# Substitutions in a minibinder against a Caldilineae phosphatase domain

The target was a phosphotyrosine protein phosphatase I domain-containing protein from Caldilineae. Its site comprised a helical face, with both nonpolar and charged residues, and neighbouring loops bearing a tryptophan and an arginine.

Target sequence: MPTILLICTANQCRSPLAEGLLQRELSARGLDDWCVASAGAWAEDGRAADRRSQAVAAEWGVDLSGHRARRVDEMLLAQADVVLCMERGHEEALRLEFPALATRLHLFSELGGLRYDIADPVRGNMDDFRALRRDLQRLIEVGMARLVAWGEGPHPPAPLFRG

Starting binder, 86 residues: DIEKQTSKKIREMFKEKGLTTRKEKREFFKNNLKSVIDDVLKALEKKNGGLSKDERKRVLKYLFFVFFLFMGPPKELIKLKDEYLQ

The two are predicted to dock like this:
């Protein structure tokens, strides 16, 4: 049962939206046994998804009202088969602290075959959040085969739980 | 890119201090937050012939991602982040 962990900064705008959209797409493709989770490098535990992320998700039939922000930790990382980071800074920081995870770390943008940061819309308006939703949806759609390959591929053992 | 240069400098600091475990690295950061920031910025400014305002912000943002991952978010670290990234 592959687990995908999505990482952004606060776990309120980008990664909760991506989580809901990705879980919906996996279910639509018959991959209901795949697990999607999200966390933030600077997250404050218990915070709700940004109301604007909730709104643009709801426009697409995705309910984020139950989302509670969580900070990324060793347990989440060890359980993940794929870690998708919104920004290069997230990816590099995780690689620095957890070098054994390097083969599991990817940028979310790599689903589309490129490597770039997915911008934080927090200072933007609803149009910026709708644009974010569309970008995430496109990347998920075009990148599903790549994501499945990453999730089903061989992985080195997670060093975080080695005896 | 500038995040990779920053991570390379941090790995050099770990090597110079003989820090091999995650616990040692966490304690190093706890005791040396401002000096790590200052040393990294100084080294990257030297290597690159200065840093643009955007590059400096990216370095600082990256450093606080690293600090939060190693240490979690104590009040002191959150306050320092706000001071540098305001």
């Amino acid at each position: 049962m592959p687990t995908i962990l999505l990482i952004c900064t606060a776990n309120q705008c980008r990664s909760p939206l991506a989580e809901g959209l990705l879980q919906r797409e996996l279910s639509a493709r018959g991959l209901d046994d795949w697990c999607v989770a999200s966390a933030g490098a600077w997250a404050e535990d218990g915070r709700a998804a940004d109301r604007r992320s909730q709104a643009v998700a709801a426009e697409w039939g995705v309910d984020l009202s139950g989302h509670r922000a969580r900070r990324v930790d060793e347990m989440l990382l060890a359980q993940a088969d794929v870690v998708l980071c919104m920004e290069r800074g997230h990816e590099e920081a995780l690689r620095l602290e957890f070098p054994a995870l390097a083969t599991r770390l990817h940028l979310f943008s790599e689903l589309g075959g490129l490597r770039y940061d997915i911008a934080d819309p927090v200072r933007g308006n609803m149009d910026d959040f709708r644009a974010l939703r569309r970008d995430l949806q496109r990347l998920i759609e075009v990148g599903m085969a790549r994501l499945v390959a990453w999730g089903e591929g061989p992985h080195p053992p997670a060093p975080l739980f080695r005896g | 890119d500038i995040e990779k240069q920053t991570s390379k400098k941090i790995r050099e600091m770990f090597k110079e201090k003989g820090l091999t475990t995650r616990k040692e690295k966490r304690e190093f950061f706890k005791n040396n937050l401002k000096s790590v920031i200052d040393d990294v910025l100084k080294a990257l400014e030297k290597k690159n012939g200065g840093l643009s305002k955007d590059e400096r912000k990216r370095v600082l943002k990256y450093l606080f991602f690293v600090f939060f991952l190693f240490m979690g978010p104590p009040k002191e670290l959150i306050k320092l982040k706000d001071e540098y990234l305001q």

Nothing was measured in the laboratory; all structures and outcomes were computed. Each mutant was made from, and compared with, the best design so far, termed the parent sequence. Substituted residues belong to the binder, and their contact partners to the target unless stated otherwise.

## Ser7Val

Ser7, in helix 1, grazed Glu92 and Leu96. The mutant underperformed severely in silico and was discarded. No reliable binding pose emerged, possibly because branched valine needed more room than this position offered.

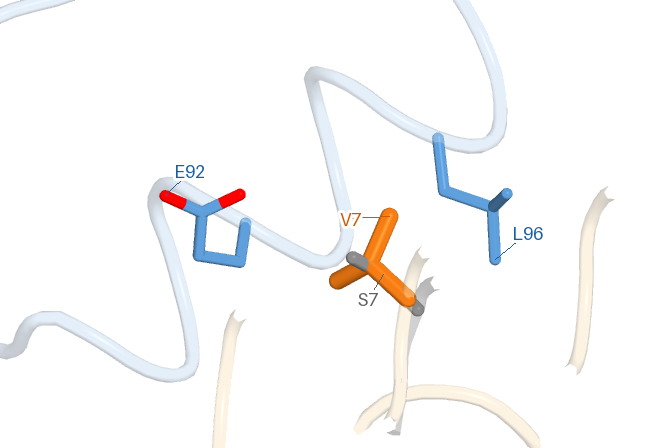
Ser7Val near target Glu92 and Leu96, with the old side chain gray, the new one orange and target residues blue. In every panel, a dashed line is a polar contact in that particular model; the text counts only contacts that most of the models share.

## Phe68Gly

Phe68, in helix 3, packed against Trp42. Glycine was predicted to boost binding, and this mutant became the parent sequence. Gly68 only skimmed Ala41, Trp42 and Arg71, but binder Phe65 gained Ala41 and Ala93 while leaving Gly89. Removing the ring may have let the helix settle closer.

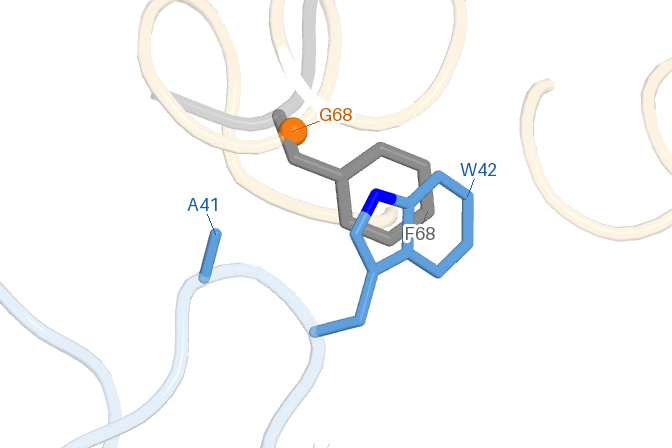
Phe68Gly beside target Ala41 and Trp42.

## Tyr62Ala/Pro74Ser

Tyr62, in helix 3, lay against Gly89, Glu92 and Ala93, hydrogen-bonding to the Ala93 backbone; loop residue Pro74 had no stable contact. The double mutant outperformed the parent sequence in silico and replaced it. Neither new residue touched the target consistently, but binder Lys4 gained a salt bridge to Glu92 as binder Ser7 and Arg11 lost their bonds to it. Helix 1 may have repositioned, although neither substitution could be credited alone.

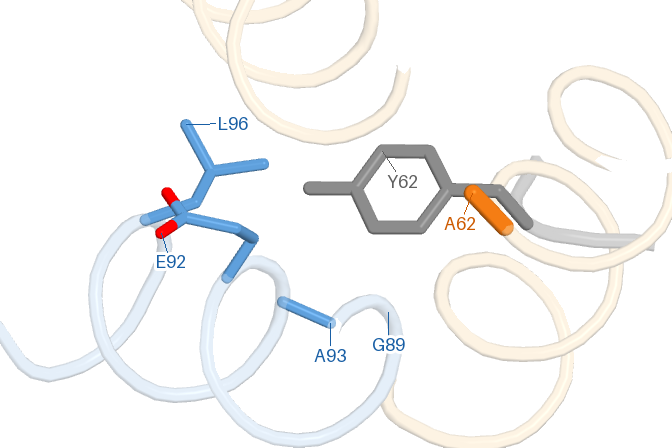
Tyr62Ala near target Gly89, Glu92, Ala93 and Leu96.

## Leu69Tyr

Leu69, in helix 3, nestled among Ala41, Ala93, Leu94 and Phe98. Predicted binding was far weaker with tyrosine, so leucine stayed. Tyr69 reached Val72 and Glu97 but left Ala93 and Leu94, and binder Arg22 lost its salt bridge to Glu97. The ring was probably too large for this hydrophobic patch.

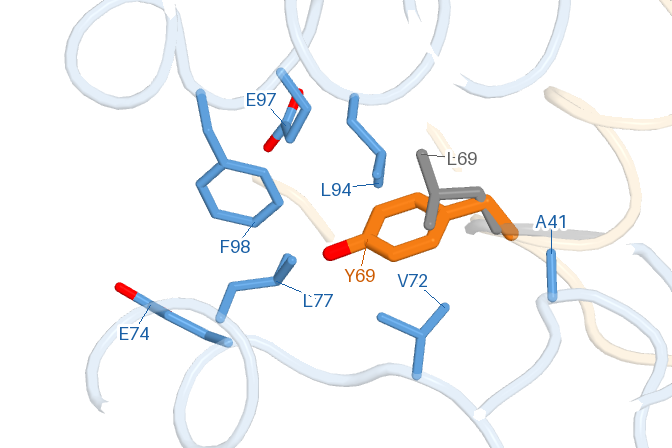
Leu69Tyr among target Ala41, Val72, Leu94, Glu97 and Phe98.

## Lys61His

Lys61, in helix 3, formed a salt bridge with Glu87. Histidine left predicted binding essentially unchanged and was not adopted. His61 made no lasting contact, suggesting that the bridge contributed little.

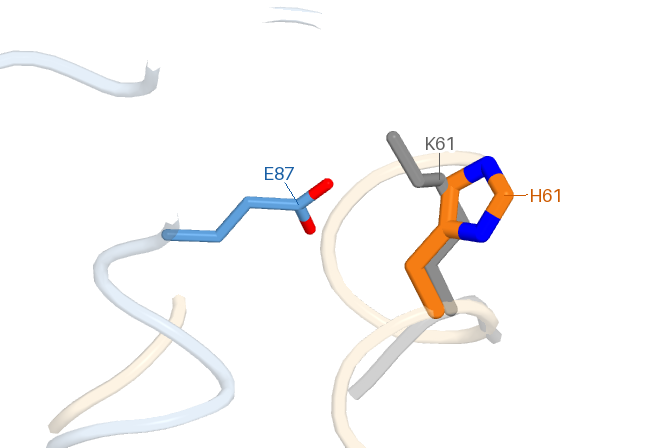
Lys61His near target Glu87.

## Lys25Arg

Lys25, in helix 2, paired with the carboxylate of Glu97. The substitution was predicted to diminish binding and was rejected. Although still positive, Arg25 held no steady contact, so the bridge apparently depended on side-chain geometry as well as charge.

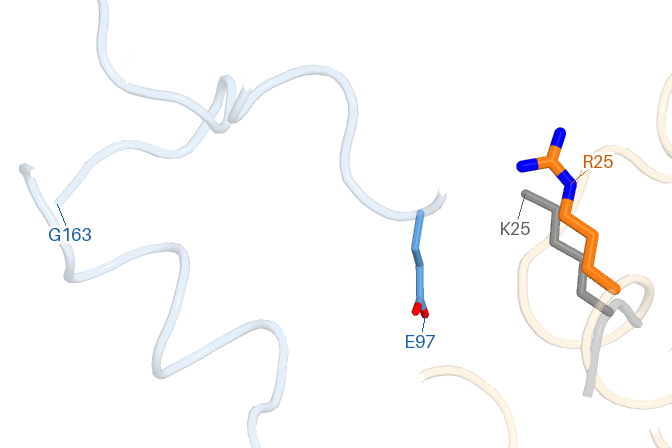
Lys25Arg near target Glu97 and Gly163.

## Ser7Ala

In the parent sequence, Ser7 rested on Leu96. The alanine mutant outperformed it in silico and was carried forward. Ala7 packed against Glu92. A methyl group favors helix formation and plausibly fitted a space too tight for valine.

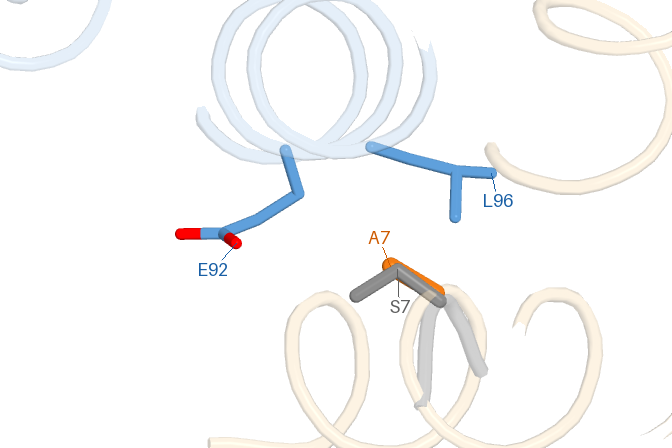
Ser7Ala beside target Glu92 and Leu96.

## Pro73Leu

Pro73, in the loop after helix 3, contacted Trp42. Predicted binding weakened with leucine, and proline was retained. Leu73 still met Trp42, but binder Ala7 lost Glu92 and binder Lys25 lost Glu97. Proline's rigidity may have helped hold the binder in register.

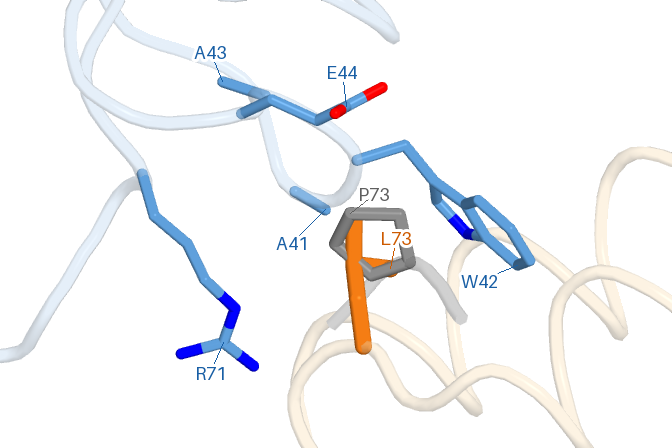
Pro73Leu near target Trp42, Glu44 and Arg71.

## Ile78Asn

Ile78, in helix 4, only brushed Trp42. The mutant performed comparably in silico, and the parent sequence stood. Asn78 was equally peripheral, which probably explained the tolerance for a polar group.

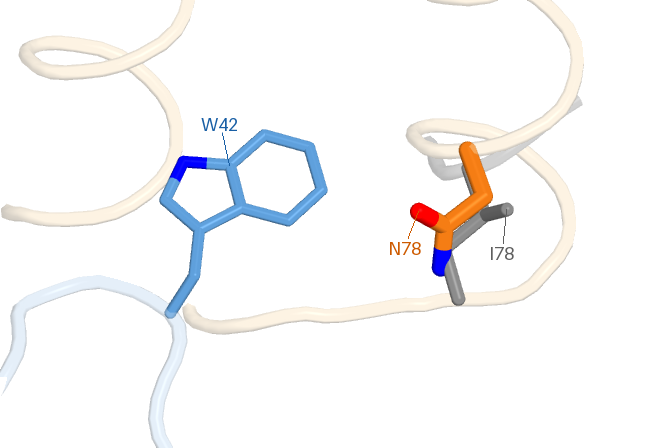
Ile78Asn near target Trp42.

## Val66Ile

Val66, in helix 3, sat against Ala93. Isoleucine made no appreciable difference to predicted binding and was not kept. Ile66 also reached Leu96, so there seemed to be room for its extra carbon but little benefit.

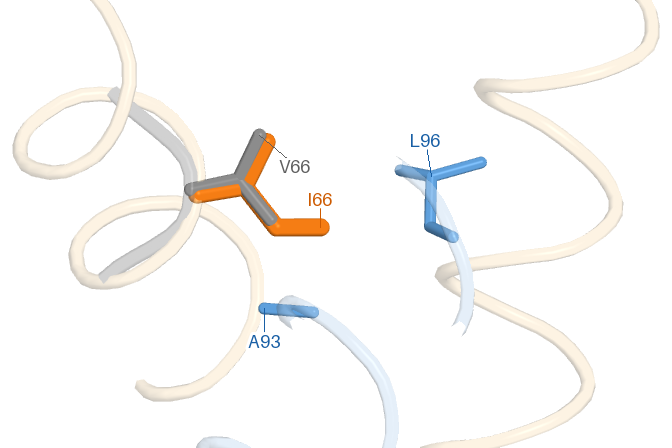
Val66Ile beside target Ala93 and Leu96.

## Gly68Glu

Gly68 made a backbone hydrogen bond to Arg71 in the parent sequence. Glutamate was predicted to diminish binding sharply, so glycine remained. Glu68 kept that bond and packed on Trp42, but binder Phe64 lost its backbone hydrogen bond to Trp42, and binder Lys25 its salt bridge. Like the original phenylalanine, glutamate probably obstructed a close approach.

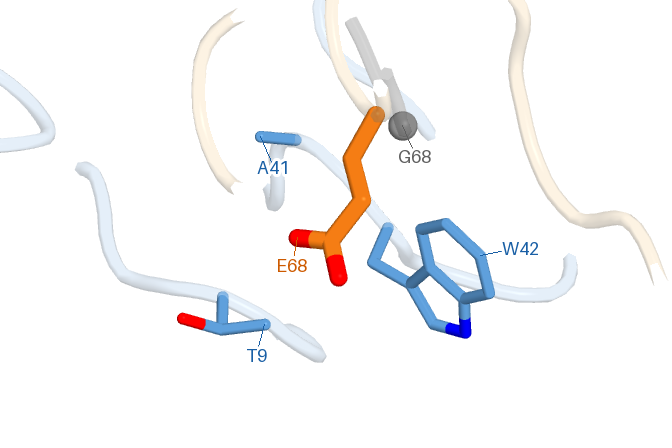
Gly68Glu near target Thr9, Ala41 and Trp42.

## Lys25His/Arg58Trp

Lys25 bridged to Glu97, while Arg58, in helix 3, lay near the similarly charged Arg88. This mutant underperformed by a wide margin in silico and was dropped. Neither new residue engaged the target steadily. Losing the bridge may have outweighed any relief of repulsion, though the tryptophan could also have been responsible.

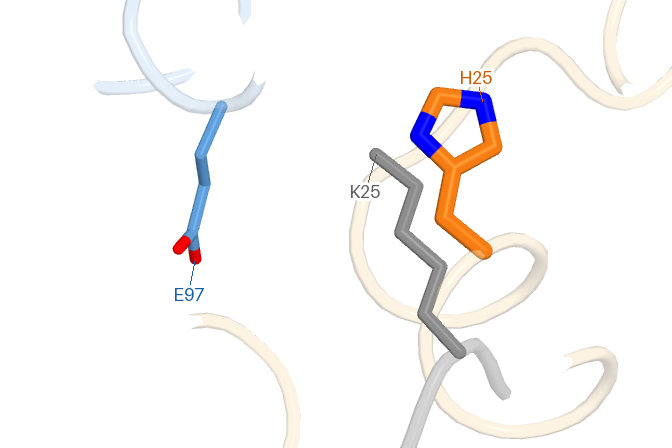
Lys25His near target Glu97.

## Leu77Tyr

Leu77, in helix 4, leaned on Trp42. Predicted binding was weaker with tyrosine, which was not retained. Tyr77 preserved the contact and binder Ile78 also packed on Trp42, while binder Ala7 lost Glu92. The larger ring perhaps shifted the binder, but the contacts gave no clear explanation.

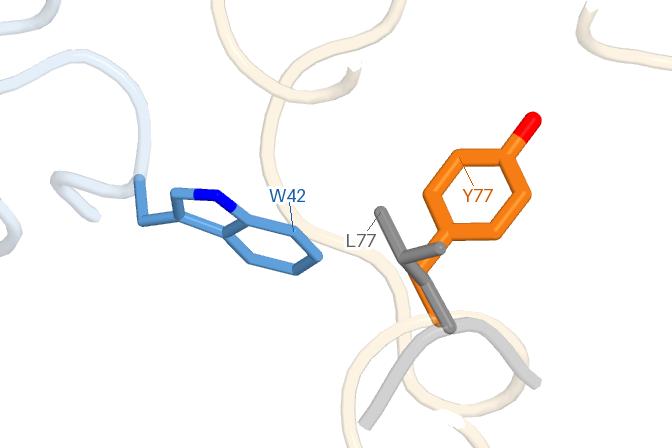
Leu77Tyr beside target Trp42.

## Leu69Phe

Leu69 was in contact with Ala93, Leu94 and Phe98. The phenylalanine mutant greatly underperformed in silico and was set aside. Phe69 added Ala41, Val72, Glu97 and a backbone hydrogen bond to Arg71, but lost Ala93. As with tyrosine, binder Arg22 lost its bridge to Glu97, implicating aromatic bulk rather than the hydroxyl.

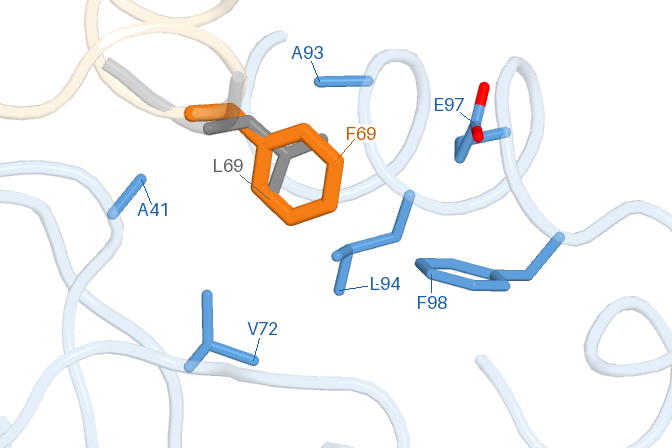
Leu69Phe among target Ala41, Val72, Ala93, Leu94, Glu97 and Phe98.

## Glu3Arg/Phe64Ala

Glu3, in helix 1, touched Arg88 and Gly89 near the like-charged Asp117. Phe64, in helix 3, packed on Trp42 and bonded to it through the backbone. Together the substitutions were predicted to diminish binding greatly, and neither was kept. Arg3 formed a salt bridge with Asp117 but lay near positive Arg88; Ala64 retained both Trp42 interactions. New repulsion, a smaller packing surface or both could have been the cause.

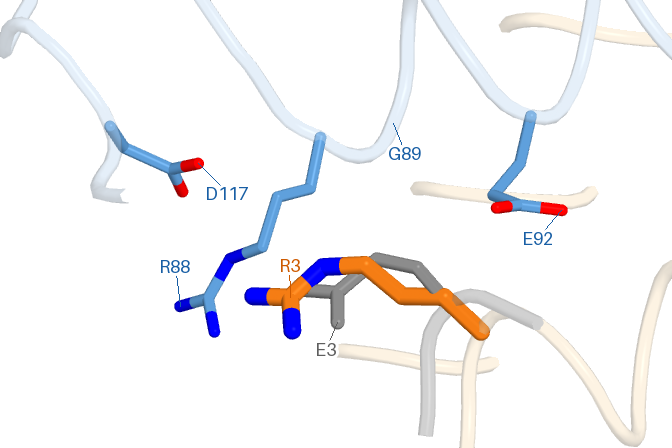
Glu3Arg near target Arg88, Gly89, Glu92 and Asp117.

## Phe64Val

Here Phe64, the partner of Trp42, was changed alone. Predicted binding was much weaker, and phenylalanine stayed. Val64 maintained the packing and backbone bond, though binder Ala7 lost Glu92. Valine probably covered the indole less well, and it is also less suited to helices.

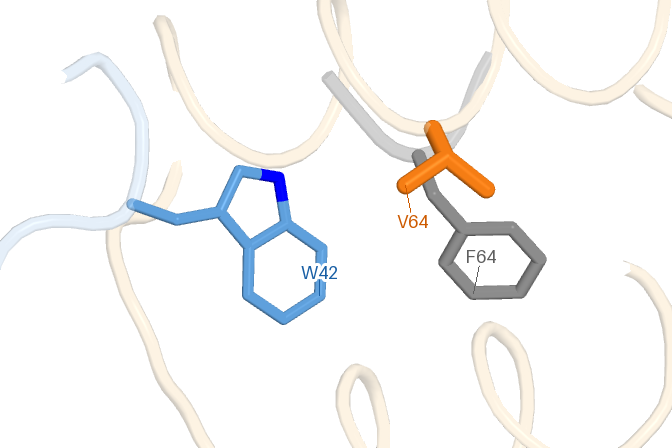
Phe64Val beside target Trp42.

## Glu3Gln/Phe64Tyr

Glu3 lay on Arg88 and Gly89, and Phe64 on Trp42. The mutant underperformed markedly in silico, leaving the parent sequence in place. Both new residues kept those contacts, and Gln3 removed the like-charge pairing with Asp117. The contacts did not explain the result, and neither substitution was tested separately.

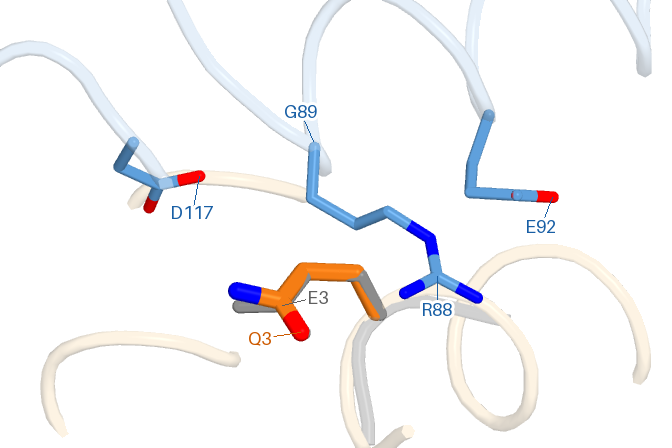
Glu3Gln near target Arg88, Gly89, Glu92 and Asp117.

## Phe65Asp/Gly68Phe

Phe65, in helix 3, packed among Thr9, Ala41, His90 and Ala93, while the Gly68 backbone bonded to Arg71. Predicted binding was far weaker for this pair, which was rejected. Asp65 exchanged those contacts for Gly89 and approached negative Glu87. Phe68 regained Trp42, but the backbone bonds from binder positions 64 and 68 disappeared. Both lost hydrophobic packing and restored bulk probably contributed.

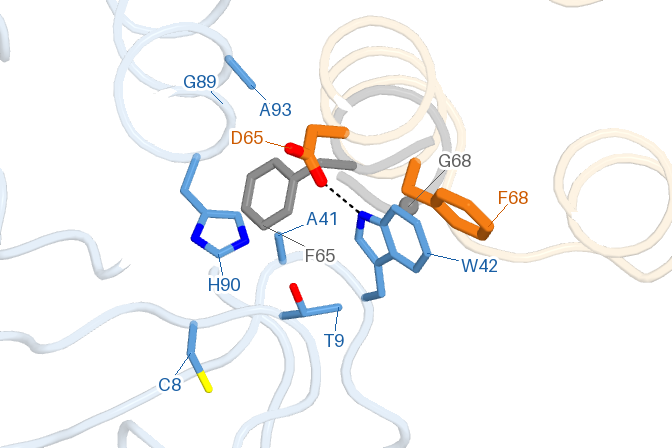
Phe65Asp/Gly68Phe near target Thr9, Ala41, Trp42, Gly89, His90 and Ala93.

## Best design and target preferences

The best design carried Ser7Ala/Tyr62Ala/Phe68Gly/Pro74Ser. It far outperformed the starting binder in silico, and its interface was modelled with confidence.

Final sequence: DIEKQTAKKIREMFKEKGLTTRKEKREFFKNNLKSVIDDVLKALEKKNGGLSKDERKRVLKALFFVFGLFMGPSKELIKLKDEYLQ

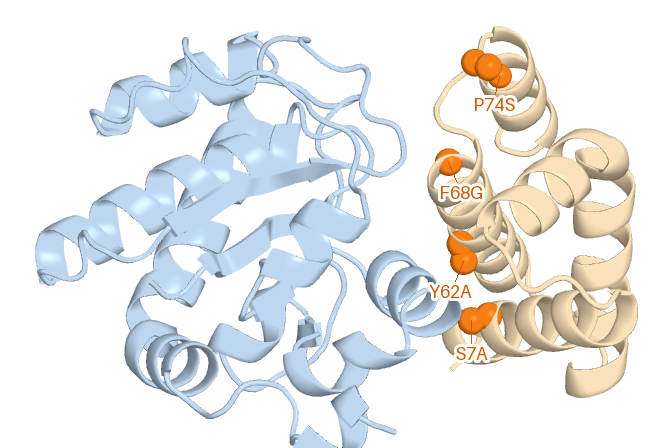
The final complex, with the target pale blue, the binder pale orange and side chains that differ from the start as orange spheres.

The predictions favored a hydrophobic centre on binder helix 3: Phe64 against target Trp42, Phe65 among target Thr9, Ala41, His90 and Ala93, and Leu69 on target Ala93, Leu94 and Phe98. Binder Pro73 and Leu77 flanked the tryptophan and were preferred to their larger replacements. Around this centre, binder Arg22 and Lys25 paired with target Glu97, and binder Lys4 with target Glu92.

Small residues were favored at close approaches, namely glycine at binder position 68 and alanine at 7; alanine at 62 was supported only together with Pro74Ser. Binder positions 61, 66 and 78 tolerated the substitutions tried. The predictions argued against aromatics at 69, bulk at 68, valine at 7 or 64, and replacing Lys25, even with arginine. Additional contacts alone did not improve predicted binding.